# Nanobody mutations at an interface with the ATP synthase epsilon chain

Target, ATP synthase epsilon chain: MAATSALTVSVVAADKEVWSGQASIVIAKTTEGEIGILPGHEPMLALLAQGEIEVRITPLDGPKVSVSADNGFLSVENNNVAIVAALAELVS

Starting nanobody: EVQLLESGGGEVQPGGSLRLSCAASGFTVSTNDMHWYRQAPGKQREWVSTIDDDGDTFYASSVKGRFTISRDNAKNTLYLQMSSLRAEDTAVYYCAKVDSDPDTGEVDIYWGQGTLVTVKP

Predicted starting complex, target first:
Amino acid sequence: MAATSALTVSVVAADKEVWSGQASIVIAKTTEGEIGILPGHEPMLALLAQGEIEVRITPLDGPKVSVSADNGFLSVENNNVAIVAALAELVS
Amino acid sequence: EVQLLESGGGEVQPGGSLRLSCAASGFTVSTNDMHWYRQAPGKQREWVSTIDDDGDTFYASSVKGRFTISRDNAKNTLYLQMSSLRAEDTAVYYCAKVDSDPDTGEVDIYWGQGTLVTVKP
């Protein structure tokens, strides 16, 4: 058993935040394939694959959050996960 | 309380197959998100695959199409079927369960002891 700080996730479309919260894992479909991000993940920047649901977020409580993004990217640094897209919608 | 026991690792030639098992106790596998990770010598532990509580599966790009995550509810066991193994798949493989505490913003990650997979030329 090892305790660590959760991910801090922000989903931004154009110039407004469509979701934010803490999460235990983020799974994203990138142009290079799917990647799972846990707390402690090394810094990275990736382009999100276009299409249906590109990002799935498991919040610390409550239902899983799915994000459909258009022309988006994902960045990870110091447990901060940012999803930024021209258009983003919460689905599910 | 929560215990995870991996098995099934070993030596295999490139192109070979292995099935890893993770026997769980202290919780129910089928109602939890379950994960496989691996750690190659000198590298960080990396995500391999997830099966969520709805049964949806997710795979790292490096293993997609070659590895299959599954579970057996009657045995409370998580599996990783590995095929078309390559030298870069050599690592200690861990199964994991992640618990979260929304009050503190912390997560607790339960790991097994790991099982070694060696792909030799």

The site comprised the target's N-terminal segment (Met1 to Ala6), a nonpolar surface including Ile27, Leu38, Pro39 and Leu60, and the basic residues Arg56 and Lys64. The nanobody's CDR3 ran along the N-terminal segment, its framework covered part of the nonpolar surface, and aspartates in CDR1 and CDR2 faced the basic pair. Numbering is sequential along each chain and follows no antibody scheme.

All structures and outcomes were computed, and experiments would be needed to confirm them. Each step was compared with the parent, the best design up to that point.

## The basic patch and the CDR3 contacts

Step 1 introduced D33Y/D52G/V107M. Binder Asp33 and Asp52 had formed salt bridges with target Lys64 and Arg56, respectively, while Val107 had shared a backbone hydrogen bond with target Thr4 and packed against Thr4, Ala6, Ser24 and Pro39. The variant ranked far lower. It could not be placed reliably on the target, and no single mutation could be blamed.

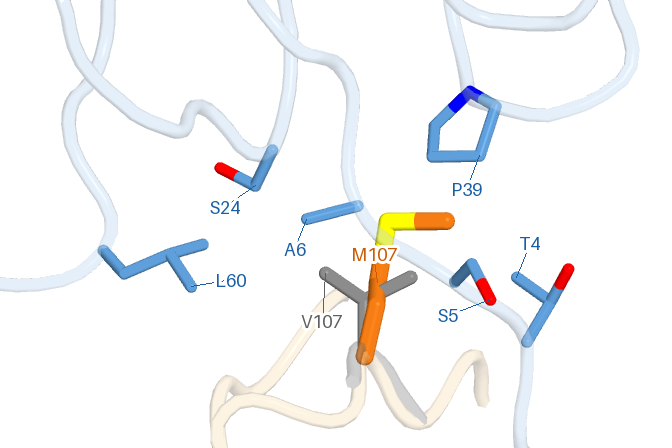
V107M laid onto the parent's pose near target Thr4, Ala6 and Pro39, with the old side chain gray, the new one orange and target residues blue. The close-ups each come from a single predicted structure, whose polar contacts are dashed; the description keeps to bonds found in a majority of the models.

Step 2, D52Y, replaced only the aspartate paired with target Arg56. This design ranked higher and became the parent. Tyr52 lay against target Ile27 and Lys64, suggesting that a ring covering nonpolar atoms was worth more here than the salt bridge.

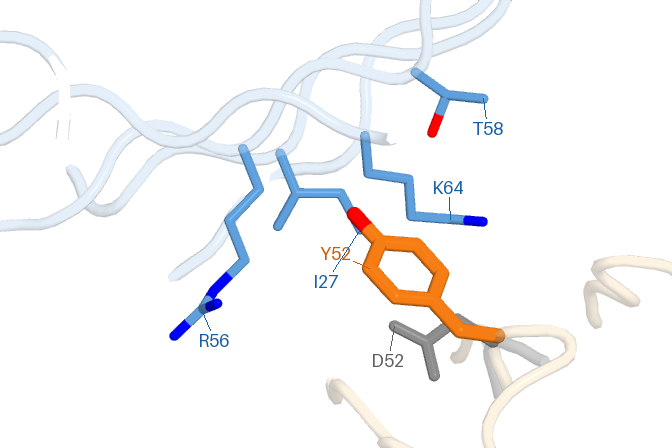
D52Y with target Ile27, Arg56, Thr58 and Lys64.

In step 3, V107A shortened the side chain lying among target Thr4, Ala6, Ser24 and Pro39. The ranking hardly moved, and the parent was kept. Ala107 retained the backbone bond to target Thr4 and contact with Ala6 and Pro39. Gains elsewhere, including binder His35 against target Ile25 and Leu38, may have offset the lost packing.

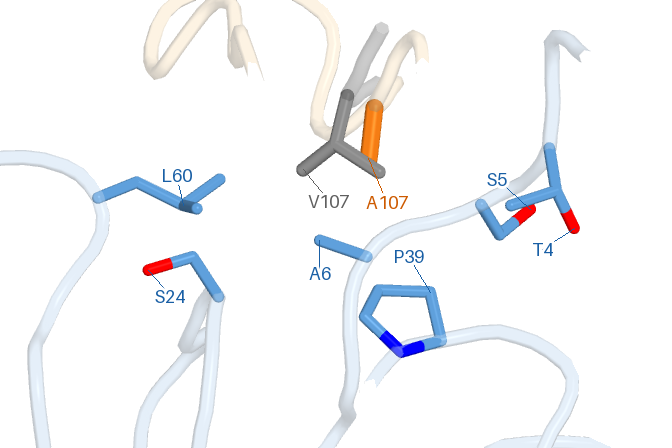
V107A with target Thr4, Ala6, Ser24 and Pro39.

Step 4 combined Y52Q/V98L/V107Y. Binder Tyr52 had rested on target Ile27 and Lys64, Val98 had grazed target Ser24 and Leu38, and Val107 had sat beside the N-terminal segment. The combination ranked far lower and gave no dependable pose. Crowding by the larger CDR3 residues and loss of the ring at 52 were both possible causes.

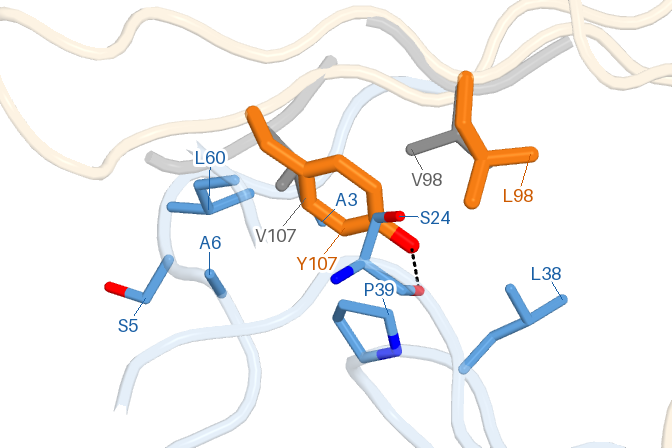
V107Y and V98L near target Ala6, Ser24, Leu38 and Pro39.

In step 5, T50L/S100W/P102M enlarged three binder residues: Thr50 on target Ile27, Ser100 on target Leu60, and Pro102 on target Leu60 and Asp61. The result ranked far below the parent. Its placement was too uncertain for contacts to explain the drop.

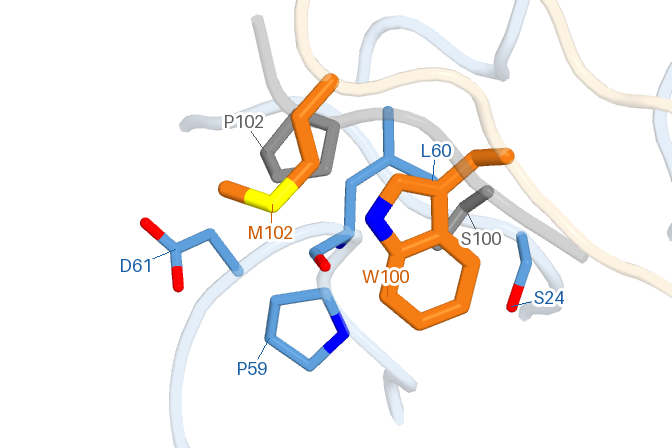
S100W and P102M near target Pro59, Leu60 and Asp61.

Step 6, D33T, removed a carboxylate that had paired with target Lys64. The design ranked lower. Thr33 made no persistent contact, and binder Asp53 also lost its bridge to that lysine. Binder Asp54 took up the pairing, but apparently could not replace the original arrangement.

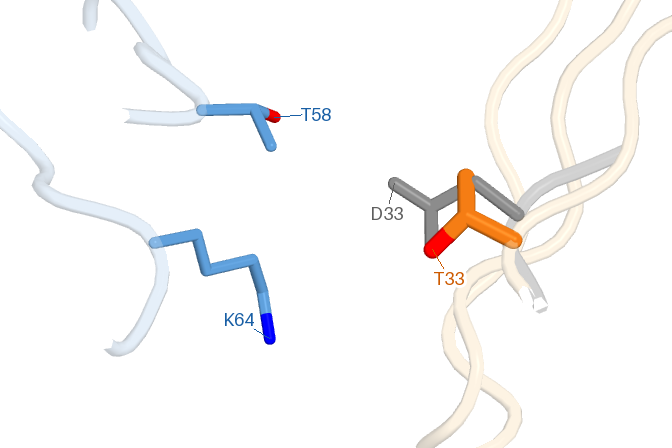
D33T with target Thr58 and Lys64.

## CDR3 along the N-terminal segment and target Leu60

Step 7, S100Y, put an aromatic ring where serine had touched target Leu60. It ranked level with the parent and was not adopted. Tyr100 still met that leucine. Binder Asp33 gained a hydrogen bond to target Thr58 while Gly105 lost its backbone bond to target Ala6, among other shifts that may have cancelled out.

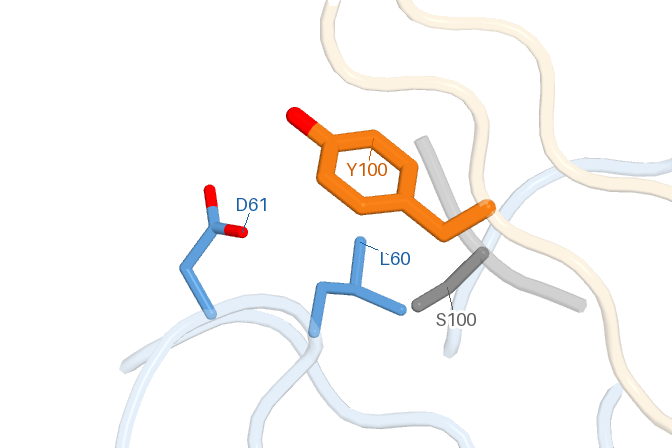
S100Y with target Leu60 and Asp61.

In step 8, I109M replaced an isoleucine that had only brushed target Met1, Ala2 and Leu38. The rank was essentially unchanged, so the parent stayed. Met109 formed a backbone hydrogen bond with target Ala2 and reached Thr4 and Leu38, but these contacts brought no evident benefit.

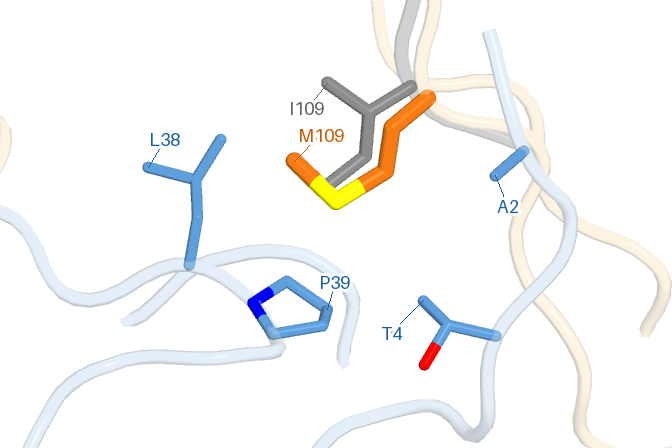
I109M with target Ala2, Thr4, Leu38 and Pro39.

Step 9 joined S100Y/V107A/I109M, altering the serine on target Leu60, the valine beside target Thr4 and the loosely engaged isoleucine. Together they ranked higher, and all three were carried forward. Tyr100 covered target Leu60 and Asp61, and Ala107 moved against that same leucine. Met109 packed against target Leu38 and Pro39, with a backbone hydrogen bond to Ser5. Since none had helped alone, the gain probably came from a joint resettling of CDR3.

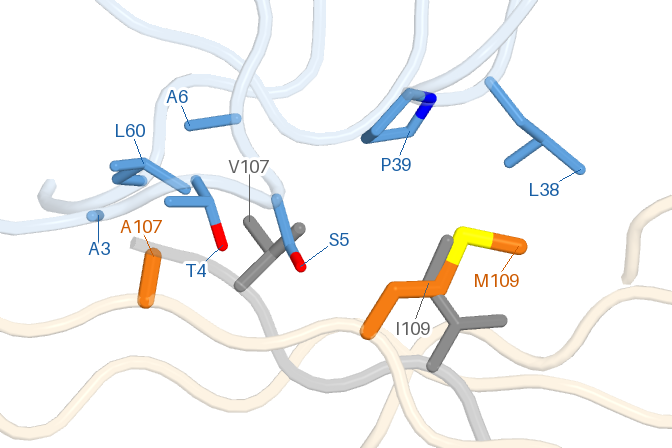
V107A and I109M with target Ser5, Leu38, Pro39 and Leu60.

Step 10 introduced Y52D/A107V/D108E. Binder Tyr52 had contacted target Ile27 and Lys64, Ala107 had met target Leu60, and Asp108 had skimmed target Thr4 and Ser5. A much lower rank followed. Asp52 regained its bridge to target Arg56, Val107 recovered its backbone bond to target Thr4, and Glu108 touched target Ala3. These seemingly failed to compensate for the missing ring and lost hydrogen bonds to target Thr58 and Glu32.

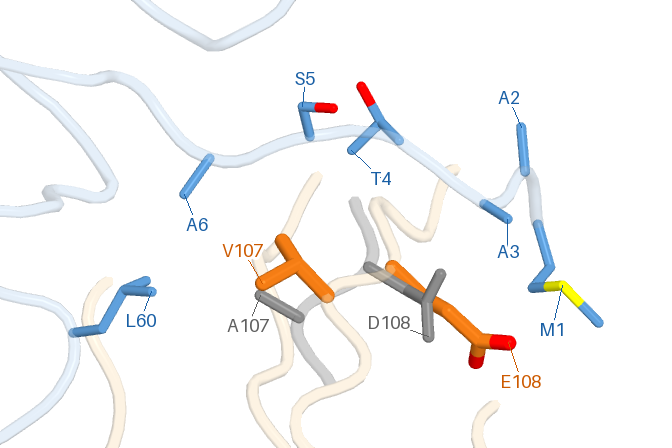
A107V and D108E with target Ala3, Thr4, Ala6 and Leu60.

Step 11 made D108E alone, lengthening the acidic side chain near target Thr4 and Ser5. It ranked lower. Glu108 reached target Ala3 and binder Trp111 met target Ala2, so the contacts offered no clear explanation. The drop was smaller than in step 10, implying that one or both reversions there had added to the loss.

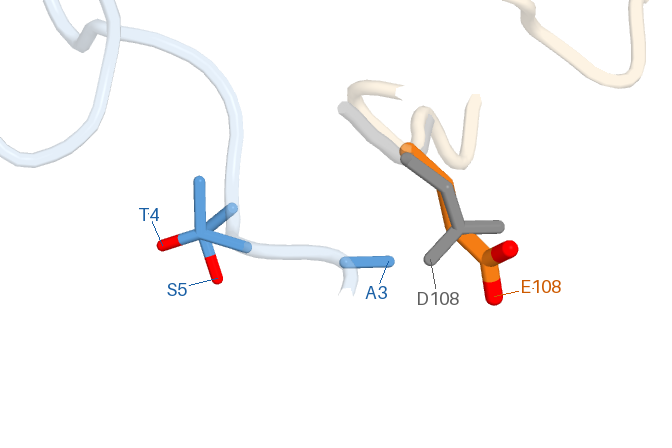
D108E with target Ala3, Thr4 and Ser5.

## CDR2 over target Ile27

In step 12, Y52W enlarged the ring lying on target Ile27 and Lys64. The variant ranked far lower. Trp52 contacted target Arg56 and Lys64 and hydrogen-bonded to Thr58, but no longer covered Ile27. The position therefore seemed to reward the particular fit of tyrosine more than aromatic bulk.

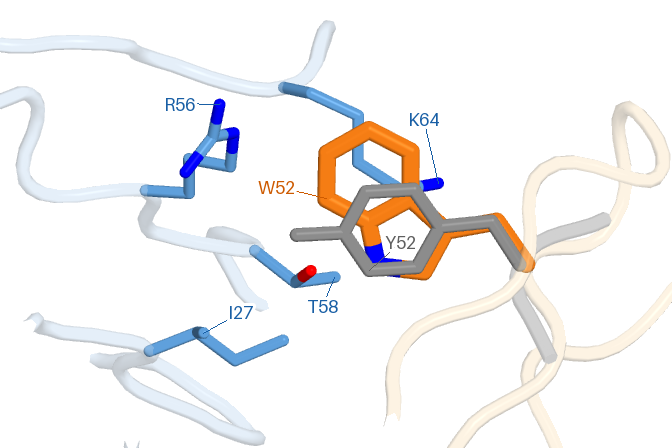
Y52W with target Ile27, Arg56, Thr58 and Lys64.

Step 13, F58L, exchanged the ring on target Ile27 and Arg56 for a branched aliphatic group. This ranked far below the parent. Leu58 kept both partners, but binder Tyr52 left target Ile27, and Asp33 lost its bond to target Thr58. A flat ring can stack against arginine, and Phe58 may also have supported the neighbouring contacts.

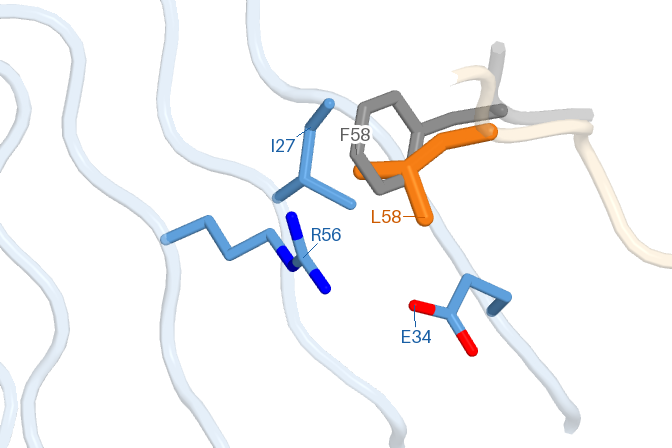
F58L with target Ile27, Glu34 and Arg56.

## The flanks of CDR3 and the region around target Lys64

Step 14, D99S, changed a CDR3 aspartate that had no lasting contact with the target. The design ranked higher and became the parent. Ser99 made no lasting contact either, so any effect was probably indirect, perhaps through loop conformation or reduced negative charge.

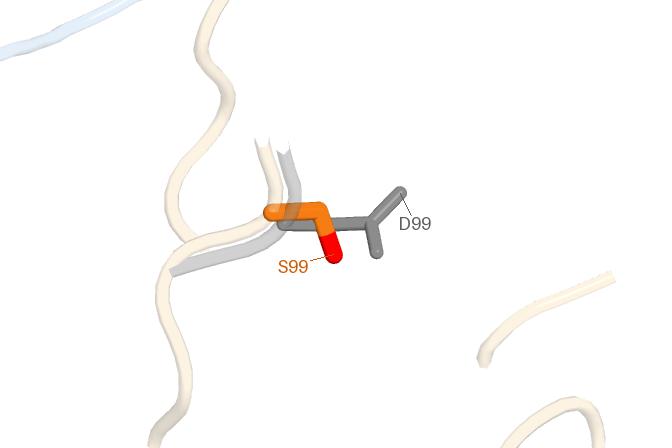
D99S, with no target residue close enough to be drawn.

In step 15, Y110L replaced the tyrosine resting on target Ala2. The mutant ranked lower. Leu110 found no stable partner, and binder Trp47 lost contact with target Leu38. The ring may have helped hold this end of CDR3 against the target.

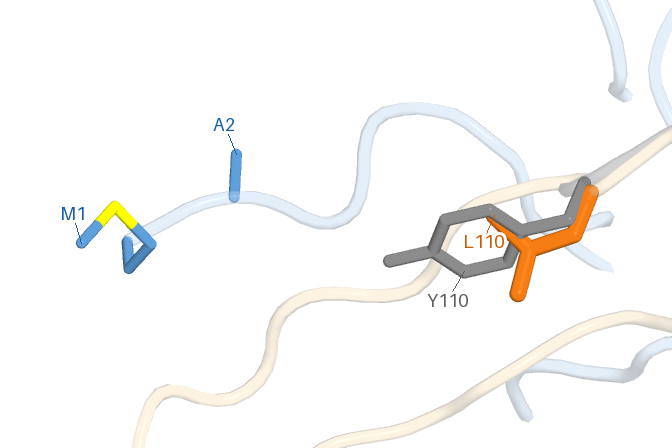
Y110L with target Met1 and Ala2.

Step 16, D53Y, substituted tyrosine for an aspartate bridged to target Lys64. It ranked below the parent. Tyr53 did not engage the target steadily, and binder Asp33 lost its links to target Thr58 and Lys64. As in step 6, the two aspartates appeared to depend on each other.

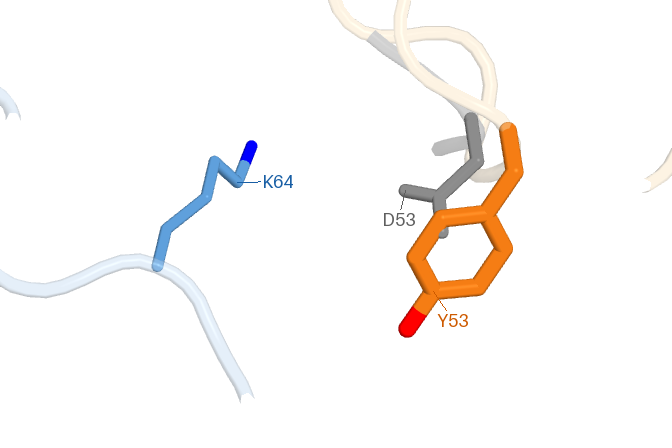
D53Y with target Lys64.

Step 17 combined Y52R/Y100G/A107L. Binder Tyr52 had lain on target Ile27 and Lys64, and Tyr100 on target Leu60 and Asp61. Ala107 had touched target Leu60 and shared a backbone bond with Ser5. The design ranked far lower. Arg52 brought a positive charge close to target Arg56, and Gly100 scarcely reached target Leu60. Leu107 packed broadly, its backbone bond shifting to target Thr4. Repulsion and lost aromatic packing were plausible causes, although the mutations were not tested separately.

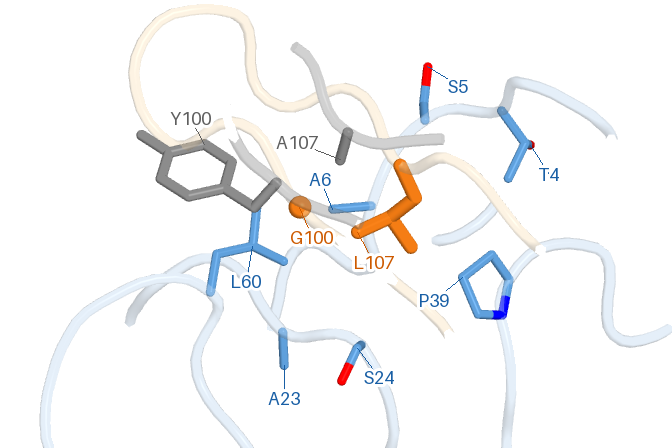
A107L and Y100G with target Thr4, Ser5, Pro39 and Leu60.

## The whole interface

The best design came from step 14. It carried D52Y/D99S/S100Y/V107A/I109M and ranked far higher than the starting nanobody, with a confidently predicted interface.

Final nanobody: EVQLLESGGGEVQPGGSLRLSCAASGFTVSTNDMHWYRQAPGKQREWVSTIYDDGDTFYASSVKGRFTISRDNAKNTLYLQMSSLRAEDTAVYYCAKVSYDPDTGEADMYWGQGTLVTVKP

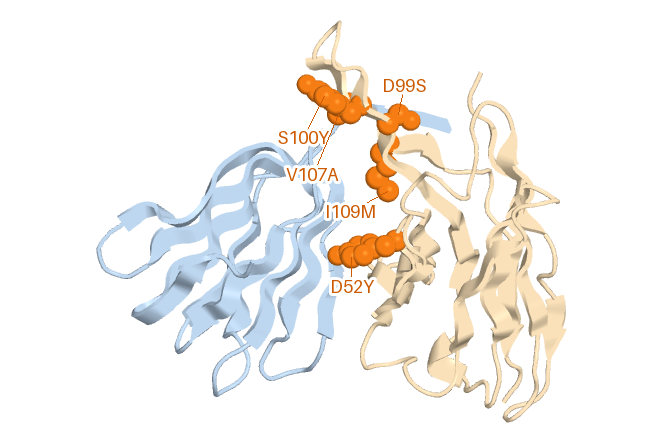
The final complex, with the target pale blue, the binder pale orange and side chains that differ from the start as orange spheres.

The predictions favored aromatic rings at binder positions 52 and 58 over target Ile27, specifically tyrosine and phenylalanine, with aspartates at 33 and 53 facing target Lys64. Binder His35, Trp47 and Thr50 covered the adjoining nonpolar surface, though none was mutated alone.

In CDR3, the predictions favored Tyr100 and a small Ala107 on target Leu60, together with a flexible, nonpolar Met109 on target Leu38 and Pro39. These helped as a set but not singly. A neutral serine was preferred to aspartate at 99, while Asp108, Tyr110 and backbone hydrogen bonds from positions 107, 109 and 111 held the target's N-terminal segment.

The computed rankings argued against removing either aspartate near target Lys64, placing tryptophan at binder position 52, replacing the rings at 58 or 110 with leucine, or lengthening Asp108. Bulky residues at 107 and arginine at 52 appeared only in low-ranking combinations, so the case against them was less certain.